Scientist: The surface this antibody Fv covers is a mostly helical patch of a bacterial DinB-like domain-containing protein, where hydrophobic side chains lie among charged ones, bordered by loops and a short strand.

The target is MNAVDIILVNAKEIRRRSVKVWEAIPENKLHWKPDSEAMSALEMVRHVLESEYYYHLAIVNRGSLTEFHSPFENRPFRSVQDELAFADSYHQEFLNMIGGFSEEELTTIQIDRSDVGYVRSLGDMLMRIGYHESVHTGQLLQYLRSMDANRPRVWD

The starting Fv is VH: QVQLVQSGAEVKKPGSSVKVSCKSSGGSLNNYAISWVRQAPGQGLDWMGGIIPKYGLTAYAQKFQGRVTISADIFSNTAYMELNSLTSEDTAVYFCARSPRYLFWEGLDVWGQGTTVTVSS VL: QSALTQPPAVSGTPGQRVTISCSGSDSNYDFSLVNWYQQFPGTAPKLLIYSNKKRPSVVPDRFSGSKSGTSASLAISGLQSEDEAEYYCAAWDSRSRAYVFGGGTQLTVL

Folding the sequences together gives this model.
């Protein structure tokens, strides 16, 4: 198993666990938020899905986008299943992009996001996307606790 | 087998513009990055810019920024390059070329036949 | 000026191994992956090597590429008269967000 395969397994496993948490959000709590400034639970699901697409394009661009027109914006918020169905093709394309890289590309290509304070190798950038999703999975587990909802196991 | 077929040769006056087309057969342009590369007589290859139609992303070499517009029509499977404010220094063969993935940094594995643009008064 | 520097000409005799260099000329660049193109007069360029050392299946294995730091090389072993052509290196420059070609190297087979 090479480094690309490891990154790909990591991305798939993070999503599998995130989906378990997302699907555990009670239907009557999809719009719950801990305070007026926070994202609701369903808004956070969309944020993760949309952020992956943004990072996909930033990798294609080798840096931050000067203009971003998200297909995720301004859609009605209905259900986790609706968000997953919409995002599925974008997620498959993201995984296909990862699988197309060589190990040499992971260490030699630079993604220039200096406008927001960093420049990272391709491999590091790909791992940061999984990190970002995992942070929000942790936040959503805390949301479920605050909702007094069942929290799925994510350590399997 | 993928082919890129370009529009025919053009003769232009200084100050005018030219629009060269690049039609893909055997594959959708939406799955590739499309670059435009020119070559003046006796000179090397000069990348002008490119487009990734799937994401609507464009990139332009600084030398051509403001004078070149690159676009694609997915329905006709055709990419376009328009160069404005022509001078005699724009006399060249203009090539379109694609990458095997929709990434700008990839090798250009399929090339069009080239379009000769001559700018003379 | 190109950020990638190639010698303007190299020559060899049939059966020899020749190399064509491609090096960065700007201390603040990082050209991570290099592609190589072959061009005959009056024709479009042809992709010869990509990602420093990978070869399309239609390209003979006597063409090889390598890279060490900011310097890349195209090697042609078992030189043949049909190898007489112009050769270009190229790379994506993330800082300028542009694909950059070297100035080209004319290979003459004596």
């Amino acid at each position: 198993m090479n480094a690309v395969d490891i990154i790909l397994v990591n991305a798939k496993e993070i999503r599998r666990r995130s989906v378990k948490v997302w699907e555990a959000i009670p239907e009557n709590k999809l719009h719950w938020k801990p305070d007026s400034e926070a994202m609701s639970a369903l808004e956070m699901v969309r944020h993760v899905l949309e952020s992956e697409y943004y990072y996909h394009l930033a990798i294609v661009n080798r840096g931050s986008l000067t203009e971003f027109h998200s297909p995720f914006e301004n859609r009605p918020f209905r259900s986790v299943q609706d968000e997953l169905a919409f995002a599925d093709s974008y997620h498959q394309e993201f995984l296909n992009m990862i699988g197309g890289f060589s190990e040499e590309e992971l260490t030699t290509i630079q993604i220039d996001r200096s406008d927001v304070g960093y420049v990272r190798s391709l491999g590091d950038m790909l791992m940061r996307i999984g990190y970002h999703e995992s942070v929000h999975t942790g936040q959503l587990l805390q949301y479920l606790r605050s909702m007094d909802a069942n929290r799925p196991r994510v350590w399997d | 087998q993928v082919q890129l077929v370009q529009s025919g040769a053009e003769v232009k006056k200084p100050g005018s513009s030219v629009k060269v087309s690049c039609k893909s057969s055997g594959g959708s342009l939406n799955n590739y990055a499309i670059s435009w590369v020119r070559q003046a007589p006796g000179q090397g290859l000069d990348w002008m810019g490119g487009i990734i139609p799937k994401y609507g992303l464009t990139a332009y070499a600084q030398k051509f920024q403001g004078r070149v517009t690159i676009s694609a029509d997915i329905f006709s499977n055709t990419a376009y390059m328009e160069l404005n404010s022509l001078t005699s220094e724009d006399t060249a063969v203009y090539f379109c070329a694609r990458s095997p993935r929709y990434l700008f940094w990839e090798g250009l594995d399929v090339w069009g036949q080239g379009t000769t643009v001559t700018v003379s008064s | 000026q190109s950020a990638l520097t190639q010698p303007p000409a190299v020559s060899g005799t049939p059966g020899q191994r020749v190399t064509i260099s491609c090096s960065g000329s700007d201390s603040n660049y990082d050209f991570s992956l290099v592609n190589w193109y072959q061009q005959f007069p009056g024709t479009a360029p042809k992709l010869l090597i990509y990602s420093n050392k990978k070869r399309p299946s239609v390209v003979p294995d006597r063409f090889s590429g390598s890279k060490s730091g900011t310097s890349a090389s195209l090697a042609i072993s078992g030189l043949q008269s049909e190898d007489e052509a112009e050769y270009y290196c190229a790379a994506w420059d993330s800082r300028s967000r542009a694909y950059v070609f070297g100035g080209g190297t004319q290979l003459t087979v004596l």

Colleague: The structures and binding effects alike are computed estimates that only experiments could confirm. Numbering runs sequentially along each chain. Binder residues carry VH or VL, and the rest belong to the target.

Scientist: For binding to the target, is VH W105→Y + VL S32→A an upgrade or a downgrade?

Colleague: A large predicted downgrade. In the starting design, VH W105 in CDR-H3 rests against target R62, F101 and I109, while VL S32 in CDR-L1 hydrogen-bonds to the T108 backbone. Tyrosine offers a smaller ring and alanine has no hydroxyl, so either could contribute, but the variant has no reliable pose to inspect.

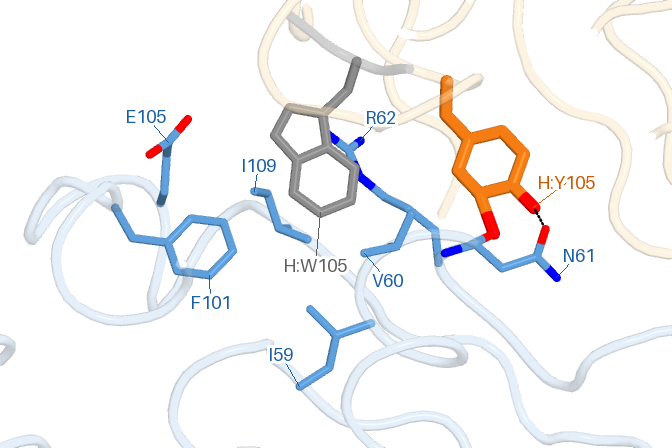
VH W105→Y near target R62, F101 and I109, with the old side chain gray, the new one orange and target residues blue. In every panel, a dashed line is a polar contact in that particular model; only those that persist from model to model count as bonds in the text.

Scientist: Is binding lower or higher after VH Y55→I + VH R101→W?

Colleague: Much lower, by prediction. VH Y55 in CDR-H2 hydrogen-bonds to target H56 and lies against L57 and V60. VH R101 in CDR-H3 bonds to the G100 backbone and forms a salt bridge with E105. The replacements remove both the hydroxyl and the charge, and no convincing complex emerges.

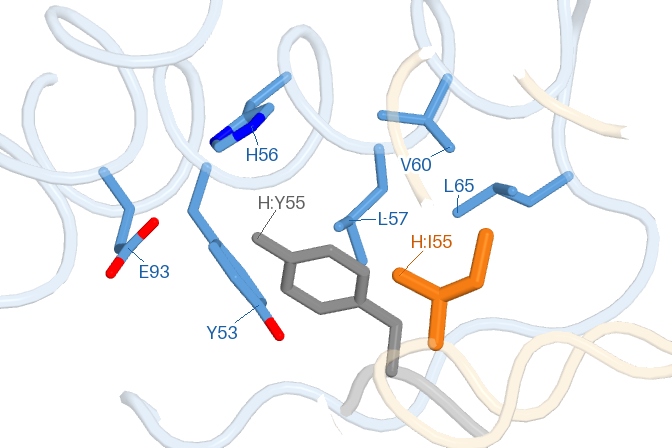
VH Y55→I beside target H56, L57 and V60.

Scientist: Does VH W105→Y + VL S32→L leave affinity intact?

Colleague: No, predicted affinity drops sharply, and the pose is uncertain. Leucine, like alanine, cannot reproduce serine's hydrogen bond to target T108. Both variants share the VH tyrosine, though, so the VL effect cannot be separated.

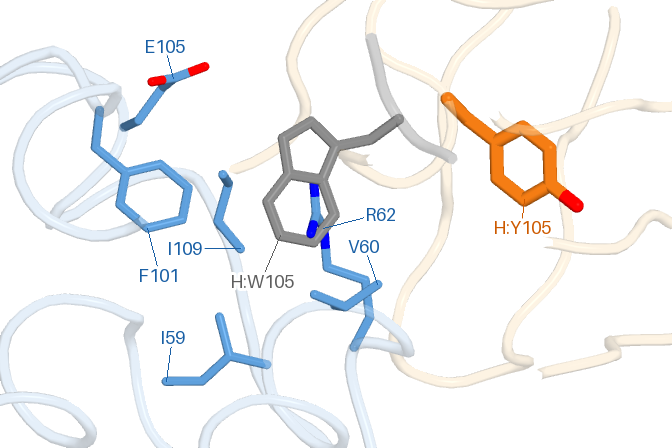
VH W105→Y among target I59, R62, F101 and I109.

Scientist: Is VH Y55→V + VH W105→E an upgrade or a downgrade?

Colleague: A severe computed downgrade, with no trustworthy pose. Valine lacks tyrosine's reach toward target H56, and glutamate would bring a charge beside hydrophobic F101 and I109, near acidic E105. Either is a plausible cost.

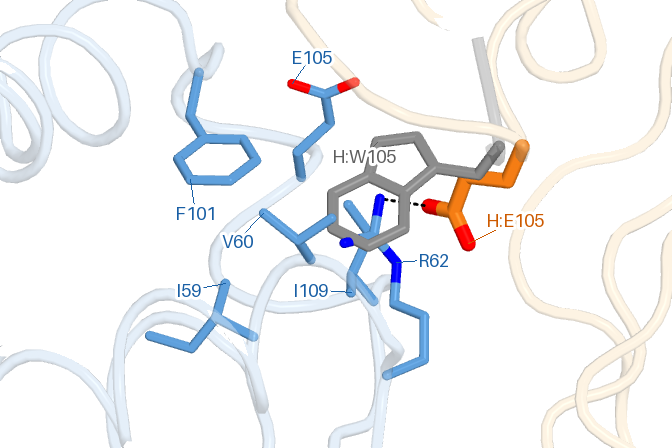
VH W105→E near target F101, E105 and I109.

Scientist: Is binding lower or higher with VL D30→E + VL S32→A?

Colleague: It is predicted to be far lower. VL D30 in CDR-L1 only grazes target T108 and Q110, and glutamate keeps its charge. That casts some suspicion on losing the serine hydroxyl, although without a settled pose the longer acid cannot be cleared.

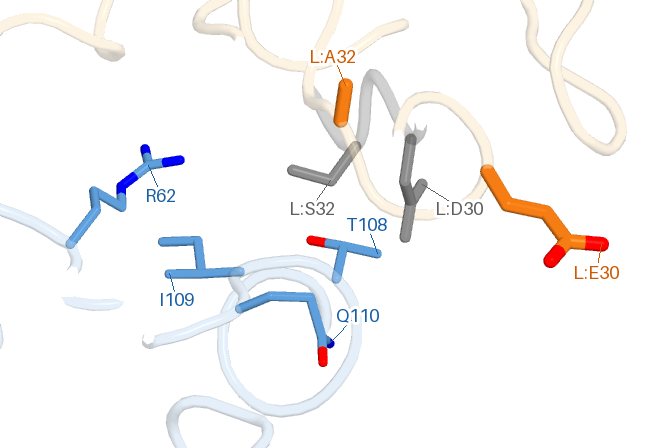
VL D30→E + VL S32→A beside target T108, I109 and Q110.

Scientist: Does affinity survive VL D30→N + VL L33→R?

Colleague: No, modelled affinity falls steeply, and the Fv cannot be placed reliably. VL L33 in CDR-L1 sits against target I109, a hydrophobic pairing that arginine probably suits poorly. Both replacements also make the loop more positive near target R62.

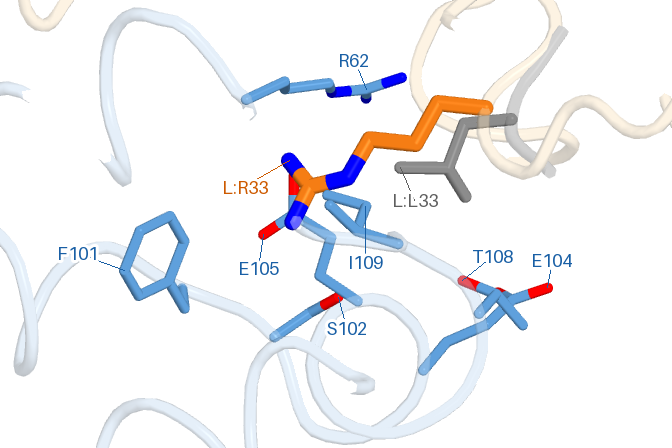
VL L33→R, laid onto the earlier design's pose, near target R62, T108 and I109.

Scientist: Is VH Y55→Q + VH W105→S a step up or down?

Colleague: A long step down in predicted binding. Two aromatics that cover target L57, V60, F101 and I109 become smaller polar residues. Lost hydrophobic burial is a reasonable inference, though the new contacts are unresolved.

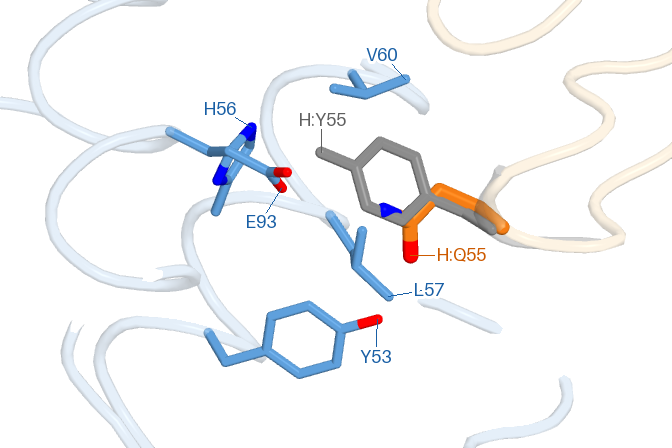
VH Y55→Q, laid onto the earlier design's pose, beside target H56, L57 and V60.

Scientist: Is binding lower or higher after VH Y55→T + VL S32→L?

Colleague: Far lower in the prediction, with no dependable pose, so the starting design remains the current lead. Threonine has a hydroxyl but is probably too short to reach target H56, and leucine has none to offer T108.

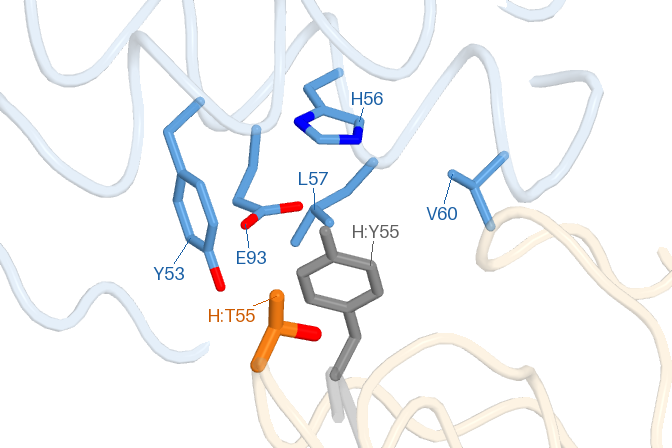
VH Y55→T near target Y53, H56 and V60.

Scientist: Does VH Y102→R + VH W105→M leave affinity intact?

Colleague: No, predicted affinity actually increases, making this the current lead. In CDR-H3, VH Y102 lies against target V60, whereas the arginine forms a salt bridge with E93, which VH K54 gives up. VH M105 only brushes R62, and VL S94 loses its bond there. Meanwhile, VH F104 gains a backbone-to-backbone hydrogen bond with V60, and VL L33 reaches T108. The tryptophan thus appears dispensable here, perhaps because flexible methionine lets the loop resettle, but neither replacement earns the credit alone.

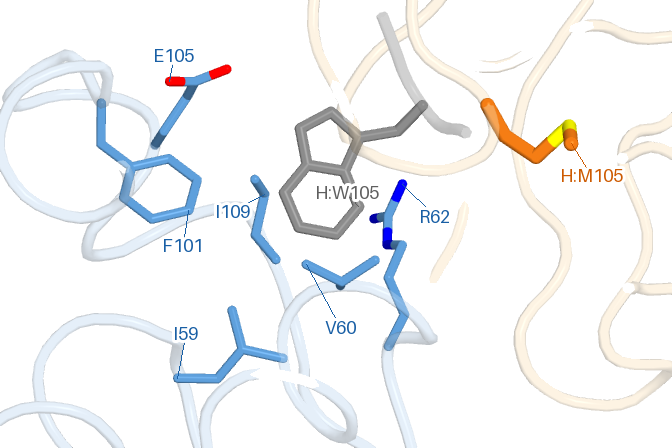
VH W105→M near target V60, R62, F101 and I109.

Scientist: Is VH L103→S + VL F31→R an upgrade or a downgrade on that lead?

Colleague: A major predicted downgrade, without a credible pose. VH L103 in CDR-H3 covers target V60, which small, polar serine would do poorly. VL F31 in CDR-L1 makes no lasting target contact, but arginine there might disturb the loop's shape or charge.

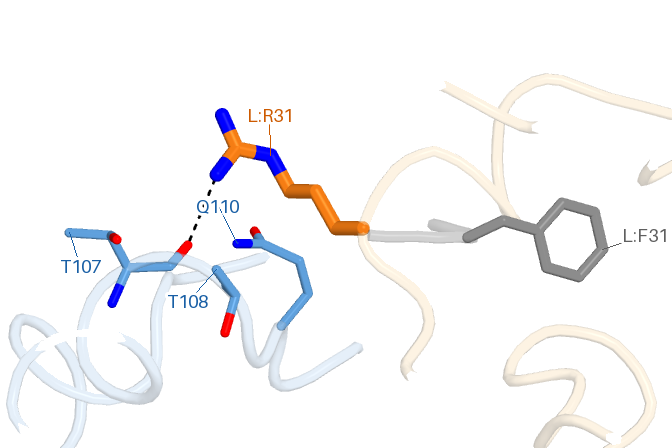
VL F31→R near target T107, T108 and Q110.

Scientist: Is binding lower or higher after VH R101→L + VH R102→Y?

Colleague: Neither; it is computed to be essentially the same, and the current lead stays. VH L101 gives up arginine's bonds to target G100 and E105 and only skims V60. VH Y102 trades the E93 salt bridge for a backbone hydrogen bond with R62. VH K54 and VH Y55 pick up E93, which may offset the losses.

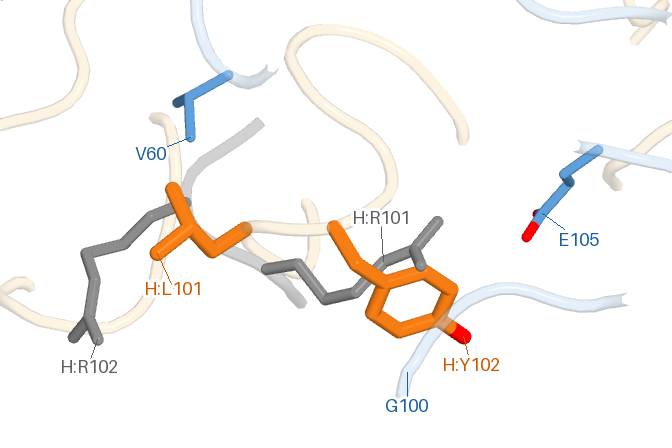
VH R101→L + VH R102→Y, with the old binder laid onto the new pose, near target V60, G100 and E105.

Scientist: Does VH L57→I + VH P100→I leave affinity intact?

Colleague: Yes, expected affinity is intact, though neither replacement is kept. In CDR-H2, VH L57 touches target L57 and L65, while the equally hydrophobic isoleucine touches target L57, V60 and N61. VH position 100 in CDR-H3 has no stable contact either way. Target E93 switches from VH R102 to VH K54, and VH F104 swaps its backbone bond for packing, apparently an even exchange.

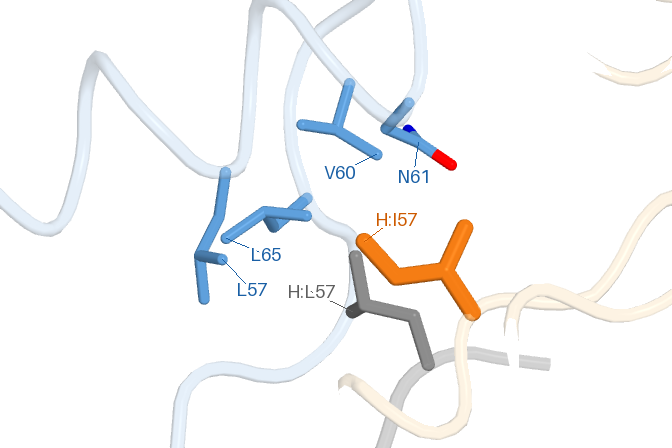
VH L57→I beside target L57, V60, N61 and L65.

Scientist: Is VL S32→E + VL W92→T an upgrade or a downgrade?

Colleague: A predicted upgrade, and it becomes the current lead. VL S32 has no steady partner in the preceding lead, whereas glutamate forms a salt bridge with target R62. In CDR-L3, VL T92 still leans on R62 as tryptophan does. The new charge pair is an attractive explanation, but it is not isolated, and VH Y55 and VH R101 also shift their bonds toward E93.

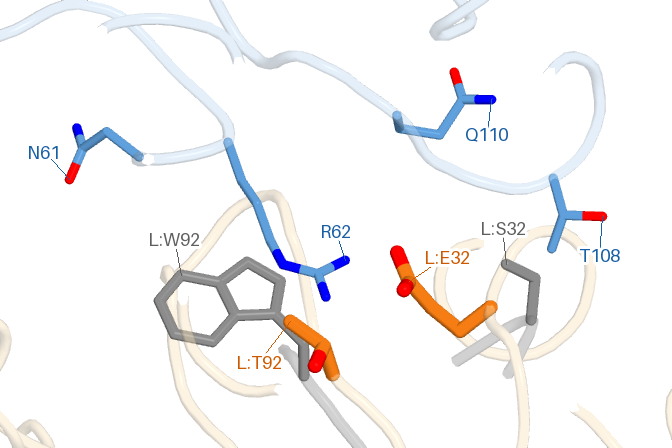
VL S32→E + VL W92→T around target R62, T108 and Q110.

Scientist: Is binding lower or higher after VH R102→Y + VL E32→D?

Colleague: Higher, by prediction, and both are carried forward. VH R102, by now touching target F101 and pairing with E105, gives way to a ring against hydrophobic V60 and M97. The shorter VL D32 keeps the R62 salt bridge and adds contact with T108. VH K54 regains E93, and VH Y55 regains H56. The same return to tyrosine is neutral alongside VH R101→L, so context may matter.

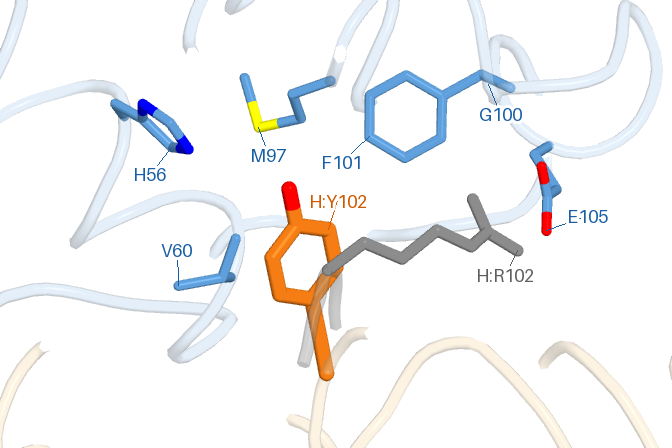
VH R102→Y among target V60, M97, F101 and E105.

Scientist: Does VH I52→W + VH R101→F leave affinity intact?

Colleague: No, computed affinity drops heavily. VH position 52 in CDR-H2 touches target V60 with either side chain, but VH F101 loses arginine's hold on G100 and finds no steady substitute. VH Y102 also leaves V60, and VH M105 leaves target F101. Since an earlier variant tolerates losing that arginine, the added aromatic bulk at either site may be the trouble.

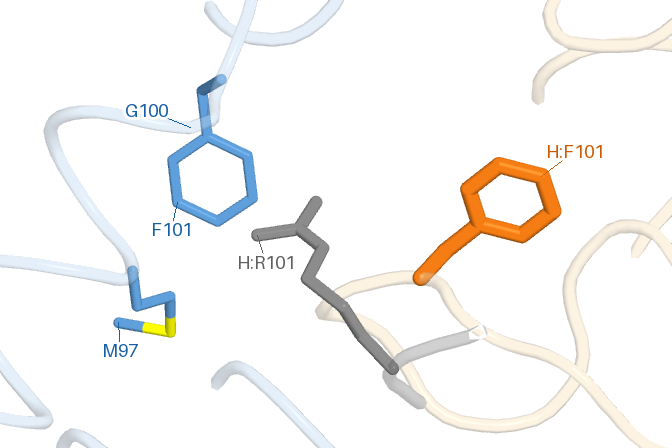
VH R101→F near target M97, G100 and F101.

Scientist: Is VL T92→Y + VL R97→Q an upgrade or a downgrade?

Colleague: An upgrade in modelled binding, and both CDR-L3 replacements are kept. VL Y92 maintains the contact with target R62, offering it a flat ring. VL R97 touches N61 and G63 and bonds to the D112 backbone, whereas glutamine merely grazes S64. Elsewhere, VH Y55 settles against H56 and V60, and VH M105 against R62. Better packing may outweigh the losses, though the contacts do not fully explain the gain.

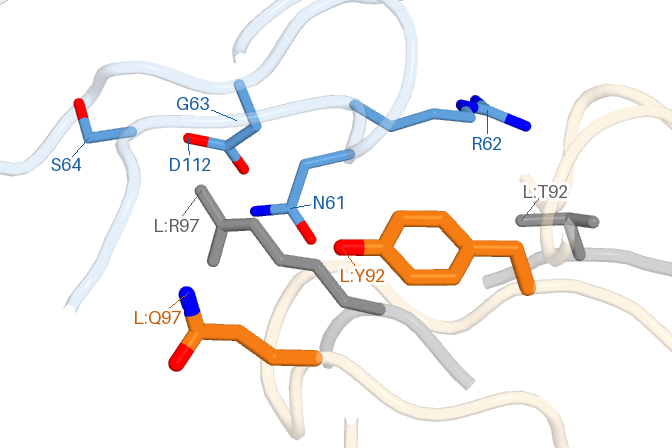
VL T92→Y + VL R97→Q near target N61, R62, S64 and D112.

Scientist: Which design comes out best overall?

Colleague: That one, with a confidently modelled interface and predicted binding far better than the start. Its net replacements are VH W105→M + VL S32→D + VL W92→Y + VL R97→Q.

Its sequence is VH: QVQLVQSGAEVKKPGSSVKVSCKSSGGSLNNYAISWVRQAPGQGLDWMGGIIPKYGLTAYAQKFQGRVTISADIFSNTAYMELNSLTSEDTAVYFCARSPRYLFMEGLDVWGQGTTVTVSS VL: QSALTQPPAVSGTPGQRVTISCSGSDSNYDFDLVNWYQQFPGTAPKLLIYSNKKRPSVVPDRFSGSKSGTSASLAISGLQSEDEAEYYCAAYDSRSQAYVFGGGTQLTVL

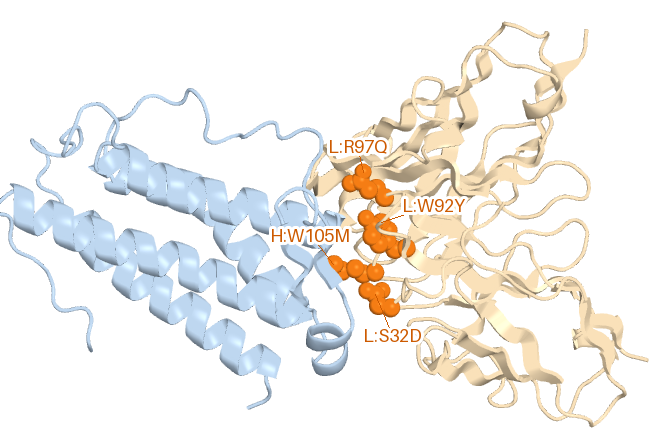
The whole final complex, with the target pale blue, the binder pale orange and side chains that differ from the start as orange spheres.

Scientist: So what does this target want from a binder?

Colleague: The predictions favor hydrophobic cover with well-placed charges around it. Target V60 and its neighbours take tyrosines at VH 55 and VH 102, the former also bonding to H56. The patch around target F101 and I109 takes nonpolar side chains, methionine at VH 105 and leucine at VL 33. Target R62 is best served by an acid at VL 32, with the rings of VL Y92 and VH F104 alongside. At the rim, VH K54 and VL K53 pair with E93 and E104, VH R101 bonds to the G100 backbone, and VL S94 bonds to D112.

They disfavor variants that shrink VH Y55, put polar residues at VH 103, VH 105 or VL 33, make VL 32 nonpolar, or add aromatic bulk at VH 52 and VH 101 together. Every variant changes two residues, so these warnings are firmer for the pairs than for any single replacement.